Interviewer: How does a binder grip a surface rich in flexible, greasy methionines while satisfying the polar groups scattered among them? That is the problem posed by this DUF305 domain-containing protein from Sphaerotilaceae.

The target sequence is: MNRSVATSVRLALCSTGLVVGLCGAAAAQSSNHGSEQMHKSMMSGMQHMQGMKMTGDTDKDFAMMMKMHHQQALDMAKAQVAHGKSAEMKAMAEKIIKDQSKEITQLDAWLQKNK

The starting minibinder, 94 residues long, is: DDDDDDDDDEEALEALEFFAQNDYWWVQFVLRMIRQKKAELRRLLAASNGSASARAAIRQTRRSIRSLRRWLAYFEREYNRLQRRVERLRRRAS

A model of the two together, with the target as the first chain:
């Protein structure tokens, strides 16, 4: 059980160890900078982590923690794509969005099966 | 303009540092969880009556600690990867 979920996540992370990605958005007109959005995403994720309760099930706790980490990283990557100027970093952020969205889906599916 | 390239590097560096700082906070969070689980393990060992239920709780808590240490190693590796990218970008910008 633990190896199955951990192996899938490790394999996905290993195959995308060099993370590169892109996504565009103009919704941040009132927010002037991607760094402000990244900071907010980071702080929001910190508050969410601090509220997390461990169930005691190692596999379930891992899946929930990795999903939270990926969601936080996803929000930060979206800010980079929306506001970044560096092609290299936009490509990295797009890869993060693509790969970690896929992993969130895999983690959710596992959590649904293992309620 | 050449100023665009400098701005790109500065922004890229800032973004990488945010991702690295985020993973560093995950490291600190997991370390706190390990400390909490170790305290839980101490309580379970002290209160154990040797029952199957007590033994199962101890085993589960030990598994959680081992899993948390694997998560710690994962976030430390992610942090190190991001720091290496930061170093490369700084050399390029210098």
């Amino acid at each position: 059980m633990n190896r199955s979920v951990a192996t899938s996540v490790r394999l996905a992370l290993c195959s995308t160890g060099l993370v590169v990605g892109l996504c565009g958005a103009a919704a941040a007109q009132s927010s002037n900078h991607g760094s402000e959005q990244m900071h907010k995403s980071m702080m929001s994720g910190m508050q969410h982590m601090q509220g997390m309760k461990m169930t005691g099930d190692t596999d379930k706790d891992f899946a929930m923690m990795m999903k939270m980490h990926h969601q936080q990283a996803l929000d930060m990557a979206k800010a980079q794509v929306a506001h970044g100027k560096s092609a290299e970093m936009k490509a990295m952020a797009e890869k993060i969005i693509k790969d970690q969205s896929k992993e969130i889906t895999q983690l959710d599916a596992w959590l649904q099966k293992n309620k | 303009d050449d100023d665009d390239d400098d701005d790109d590097d500065e922004e890229a560096l800032e973004a990488l540092e945010f991702f690295a700082q985020n993973d560093y906070w995950w490291v600190q969070f997991v370390l706190r969880m390990i400390r909490q689980k170790k305290a839980e393990l101490r309580r379970l060992l002290a209160a154990s009556n040797g029952s199957a239920s007590a033994r199962a709780a101890i085993r589960q808590t030990r598994r959680s600690i081992r899993s948390l240490r694997r998560w710690l190693a994962y976030f430390e590796r992610e942090y190190n990867r991001l720091q290496r990218r930061v170093e490369r970008l700084r050399r390029r910008a210098s």

Designer: It meets the site with two helices. All structures and binding outcomes here are computed predictions, not measurements. Each mutant is made from and compared with the baseline, the best design so far.

Interviewer: What happens with N22A? In the binder's first helix, Asn22 lies against target Met42, Gln72 and Met76, with a hydrogen bond to Gln72.

Designer: It ranks higher and becomes the baseline. Ala22 keeps only the Met76 contact. A nonpolar side chain may suit these methionines better than an amide, which is costly to strip of water.

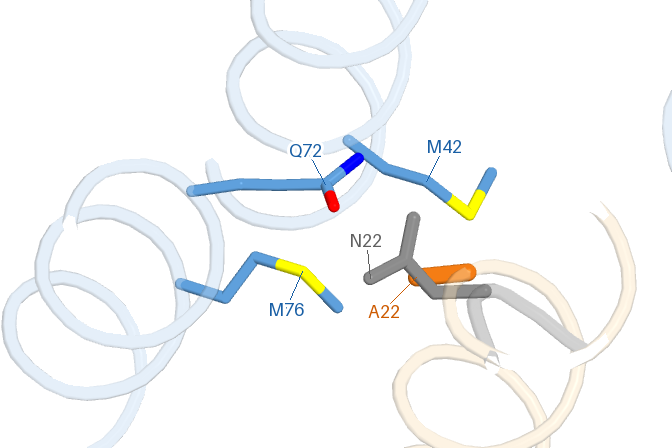
N22A is shown with the old side chain in gray, the new in orange, and target Met42, Gln72 and Met76 in blue. In every panel, a dashed line is a polar contact in that particular model; only those that persist from model to model count as bonds in the text.

Interviewer: And E17Q with W25G? Binder Glu17 has no stable partner, while Trp25 rests on target Met42, Met43 and Met46.

Designer: Predicted binding is improved, so both carry forward. Gln17 stays free, and Gly25 only grazes target Met46 and Met49. The binder shifts, so removing the ring may let it settle better, though neither change is tested alone.

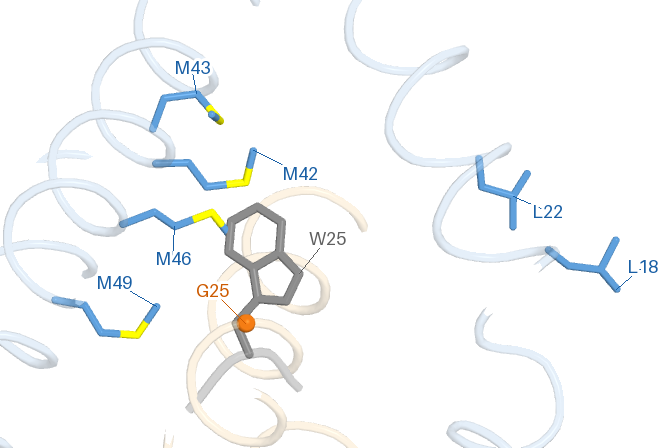
W25G appears beside target Met42, Met43, Met46 and Met49.

Interviewer: What about A15S with A22M? These alanines touch target Met38 and Met76, respectively.

Designer: Predicted binding is essentially unchanged, and the baseline stands. Ser15 adds target Met89 and a hydrogen bond to Gln80, while Met22 also reaches His69, Gln72 and Ala73. Extra contacts need not bring a net benefit.

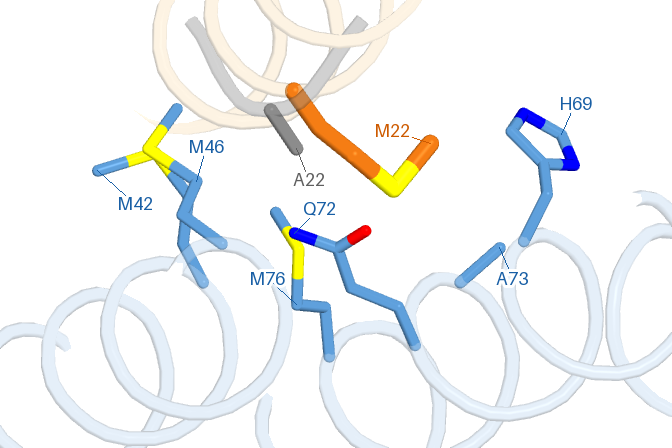
A22M is drawn with target His69, Gln72, Ala73 and Met76.

Interviewer: Take F19L with G25H. Binder Phe19 nestles among target Met38, Met76, Ala77, Met92 and Ile96, and Gly25 skims Met46 and Met49.

Designer: That is a predicted loss. Leu19 retains only Met38 and Met76, His25 meets Met46, and the binder moves. Leucine probably underfills the pocket, although renewed bulk at position 25 could contribute.

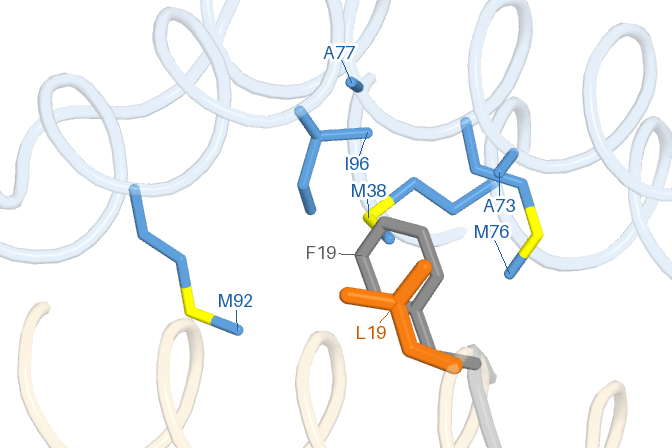
F19L is shown among target Met38, Met76, Ala77, Met92 and Ile96.

Interviewer: How do A22S, E76Q, L82F and R85E fare? Ala22 touches target Met76. On the second helix, Glu76 brushes the target's N-terminal stretch, Leu82 brushes its Met92, and Arg85 contacts Met92 and pairs with its Glu88.

Designer: The mutant ranks lower. In a shifted pose, Ser22 hydrogen-bonds to target Gln72, Phe82 reaches Ile96, and Gln76 is disengaged. Glu85 now puts a negative charge beside Glu88, a plausible culprit among the four changes.

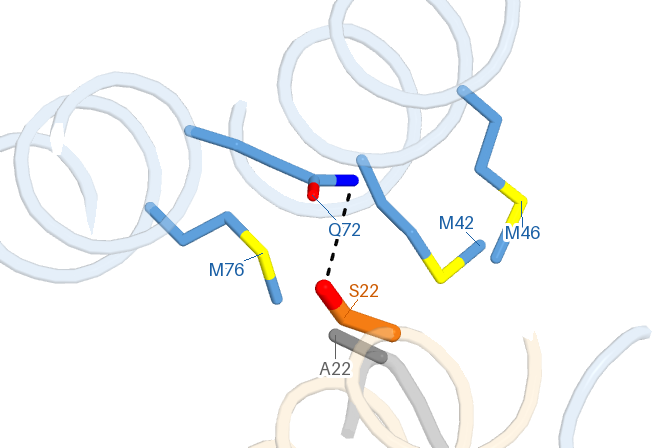
A22S appears with target Met42, Met46, Gln72 and Met76.

Interviewer: And E11L with L82R? Binder Glu11 sits against target Gly84 and Lys85, bonding to the latter's backbone, while Leu82 is just within reach of Met92.

Designer: Predicted affinity decreases sharply. Leu11 still touches Lys85 but loses the hydrogen bond, and Arg82 brings a charge near the target's hydrophobic Met92 and Ile96. Either could be costly.

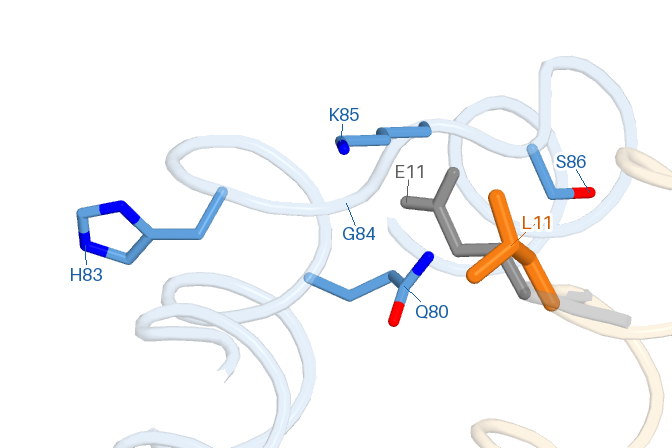
E11L is drawn beside target Gln80, Gly84, Lys85 and Ser86.

Interviewer: What of A22W with Y24F? Ala22 contacts target Met76, and Tyr24 contacts target Leu13 and Val19.

Designer: It ranks far lower. Trp22 adds target Met42, His69, Gln72 and Ala73, hydrogen-bonding to Gln72, while Phe24 keeps only Leu13. The contacts do not readily explain so large a drop. Crowding or the missing hydroxyl might.

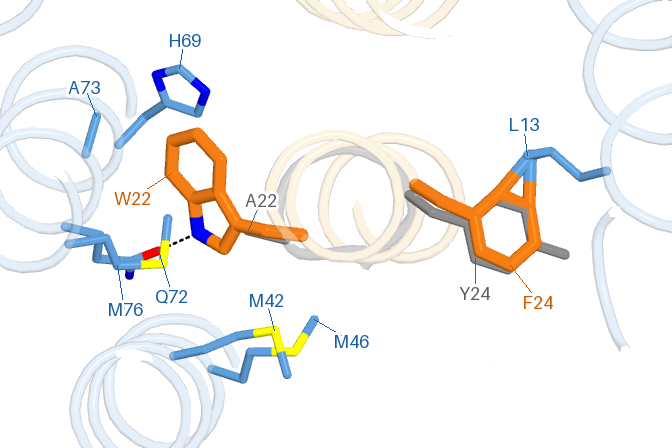
A22W and Y24F are shown with target Leu13, Met42, His69, Gln72 and Met76.

Interviewer: Consider F19M, A22N, V86I and L89A. Binder Phe19 occupies its pocket, Ala22 touches target Met76, and the other two have no lasting contacts.

Designer: The predicted loss is large. The binder shifts, Met19 holds only target Met76 and Ile96, and Asn22 bonds to Gln72 again. Binder Ile86 and Ala89 remain free. Losing the ring while undoing N22A probably explains it.

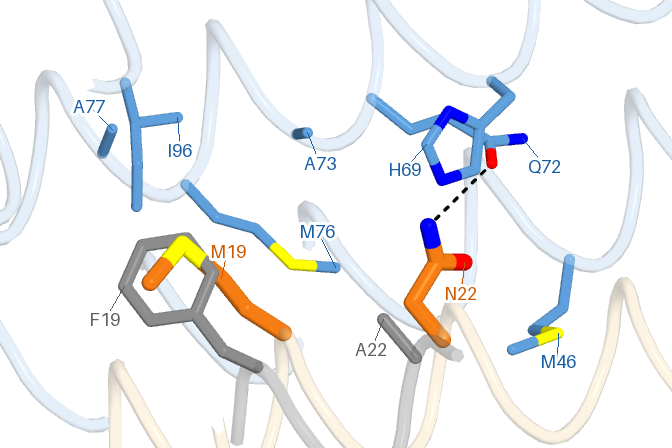
F19M and A22N appear among target Gln72, Met76, Ala77 and Ile96.

Interviewer: What about V27A, F29A, Y74R and R92H? Val27 grazes target Val9 and Leu13, Phe29 and Tyr74 cover target Met49 and Met66 respectively, and Arg92 pairs with target Glu88.

Designer: Predicted binding is greatly reduced. Ala27 skims Val9 and Ala29 still meets Met49, but Arg74 and His92 lose their partners. Less aromatic packing and a broken salt bridge may both matter.

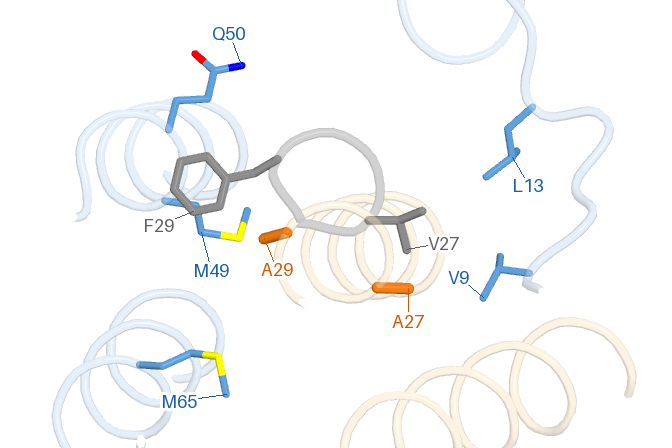
F29A and V27A are drawn with target Val9, Leu13 and Met49.

Interviewer: And E11D with V27I? Glu11 holds the target loop at Gly84 and Lys85, and Val27 lightly touches target Val9 and Leu13.

Designer: It ranks about the same and is not kept. The binder shifts, Ile27 loses contact, and Asp11 hydrogen-bonds to target Gln80 and the backbone of Lys85 and Ser86. Either acid seems to serve this loop.

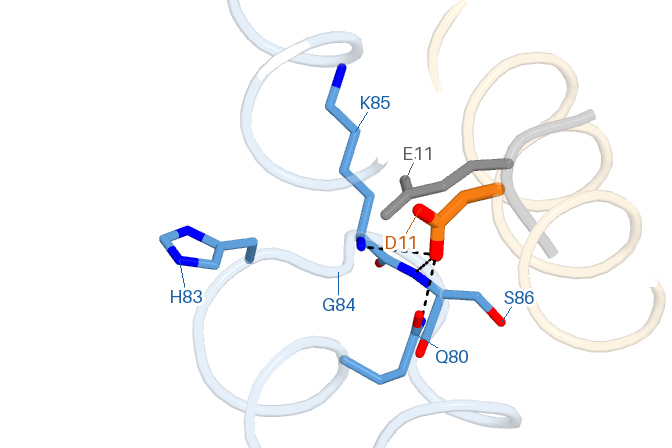
E11D is shown near target Gln80, Gly84, Lys85 and Ser86.

Interviewer: What does Q60K do alone? Binder Gln60 hydrogen-bonds to the backbone of target Gly56.

Designer: Predicted affinity holds roughly level, so the baseline stays. Lys60 finds no stable partner, suggesting that the bond is dispensable.

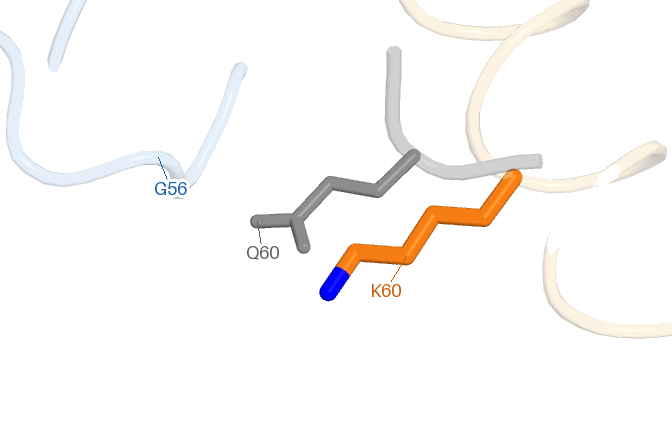
Q60K appears with target Gly56.

Interviewer: How about K37F with S64H? Binder Lys37 has no regular contact, and Ser64 just brushes target Gly56 and Thr58.

Designer: The pair is predicted to boost binding and joins the baseline. Phe37 lies against target Met54, while His64 contacts Gly56 and hydrogen-bonds to target Thr58 and Asp61. Together they appear to match both the greasy and polar parts of this region.

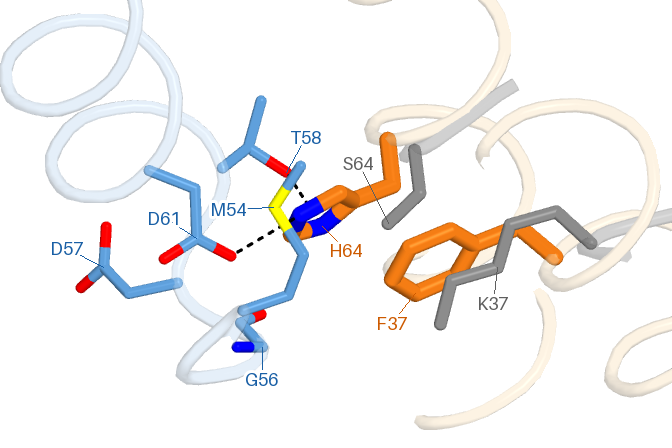
S64H and K37F are drawn with target Met54, Gly56, Thr58 and Asp61.

Interviewer: And D8Q? Binder Asp8 makes glancing contact with target Lys85 and Ser86.

Designer: There is no clear predicted difference, and Asp8 stays. Gln8 rests on Ser86, apparently adding little.

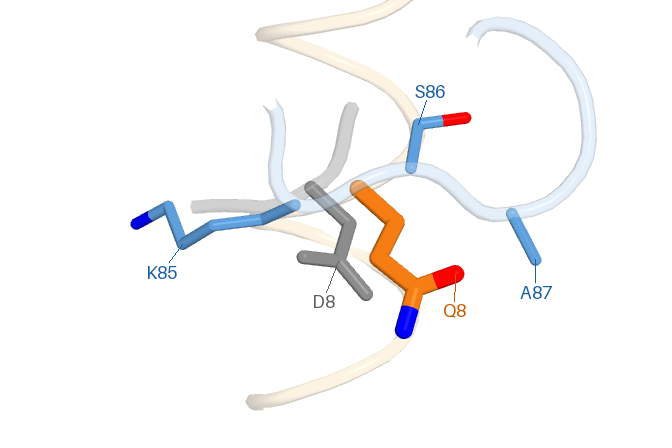
D8Q is shown beside target Lys85, Ser86 and Ala87.

Interviewer: Suppose D8Q comes with F19I, R70E and R90V. Asp8 skims that loop, Phe19 sits in its pocket, and neither arginine consistently touches the target.

Designer: This mutant ranks far lower. Its placement is too uncertain to describe contacts. Since D8Q alone is neutral, losing Phe19 is my leading suspect, though removing the arginines also alters the binder's charge.

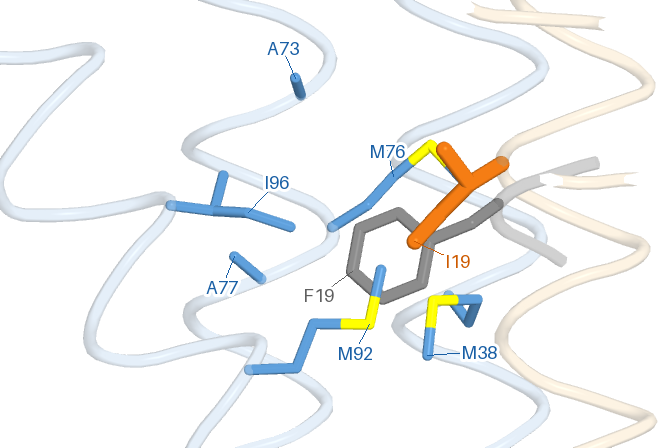
F19I appears with target Met38, Met76, Ala77, Met92 and Ile96.

Interviewer: What about F18H, W26D, L31W and R63L? Phe18 touches target Met38, His39 and Met42. Trp26 lies among target Met49, Met65, Met68 and His69 and bonds to Gln72. Binder Leu31 is free, and Arg63 pairs with target Asp59.

Designer: Predicted binding is severely reduced, and no reliable pose emerges. Putting a charge where tryptophan sits among methionines is a likely cause, but the changes cannot be separated.

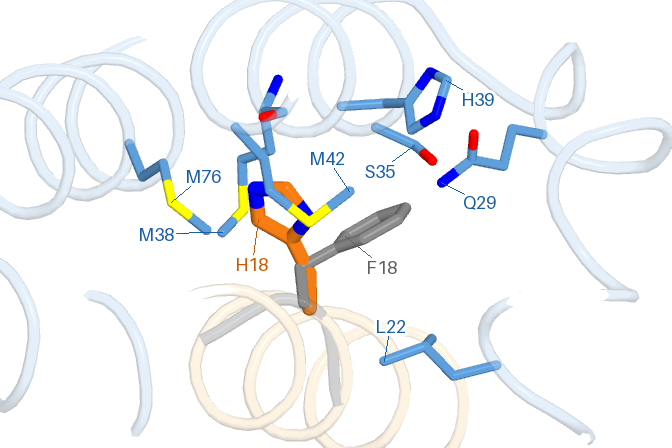
F18H is overlaid on the baseline pose, near target Ser35, Met38, His39 and Met42.

Interviewer: And D8Q, F18L, M33N and Q36R? Asp8 grazes target Lys85 and Ser86, Phe18 covers target Met38, His39 and Met42, Met33 touches target Met54, and binder Gln36 is unengaged.

Designer: Predicted affinity increases, and all four are kept. Gln8 meets Lys85, Leu18 retains Met38 and His39, and Asn33 stays on Met54. Arg36 hydrogen-bonds to the Met54 backbone, which may outweigh repulsion from nearby target Lys53, though no single change can take the credit.

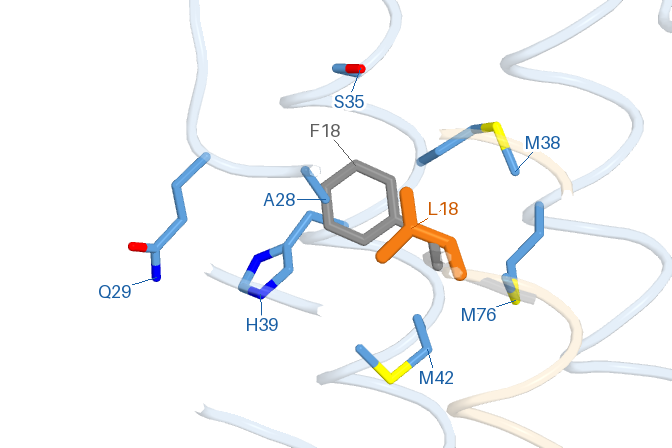
F18L is drawn with target Ser35, Met38, His39 and Met42.

Interviewer: Which design is best overall?

Designer: That one, which ranks far higher than the start. It carries D8Q, E17Q, F18L, N22A, W25G, M33N, Q36R, K37F and S64H.

Its sequence is: DDDDDDDQDEEALEALQLFAQADYGWVQFVLRNIRRFKAELRRLLAASNGSASARAAIRQTRRHIRSLRRWLAYFEREYNRLQRRVERLRRRAS

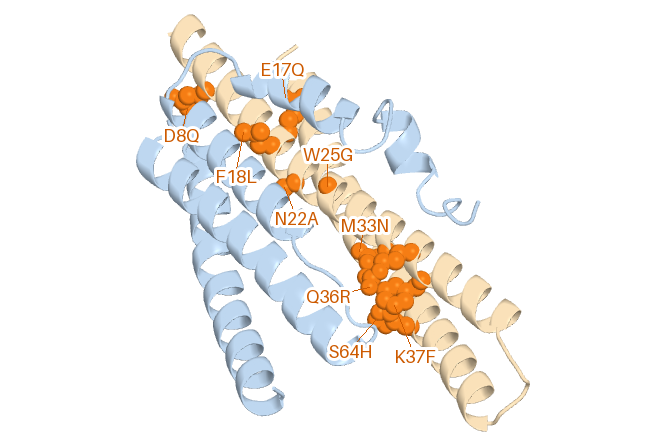
The whole final complex shows the target in pale blue and the binder in pale orange, with side chains that differ from the start as orange spheres.

Interviewer: So what does this target want from a binder?

Designer: The predictions favor hydrophobic packing along the methionines, with polar anchors around it. Binder Phe19 appears central, since every mutant replacing it ranks lower, albeit always alongside other changes. Trp26, Phe29 and Tyr74 look worth keeping on thinner evidence. Trp71 and Phe75 also meet methionines but are never varied. Alanine is favored at 22, with methionine apparently tolerated, while leucine at 18 and glycine at 25 each accompany a predicted gain.

Around that core, the predictions favor an acid at binder position 11 for the backbone near target Lys85, and arginines at 85 and 92 facing target Glu88. They also favor Phe37 together with His64 for the target stretch from Met54 to Asp61. They argue against asparagine at 22 and, less certainly, against tryptophan there, charged groups on the methionine patches, or an acid beside target Glu88.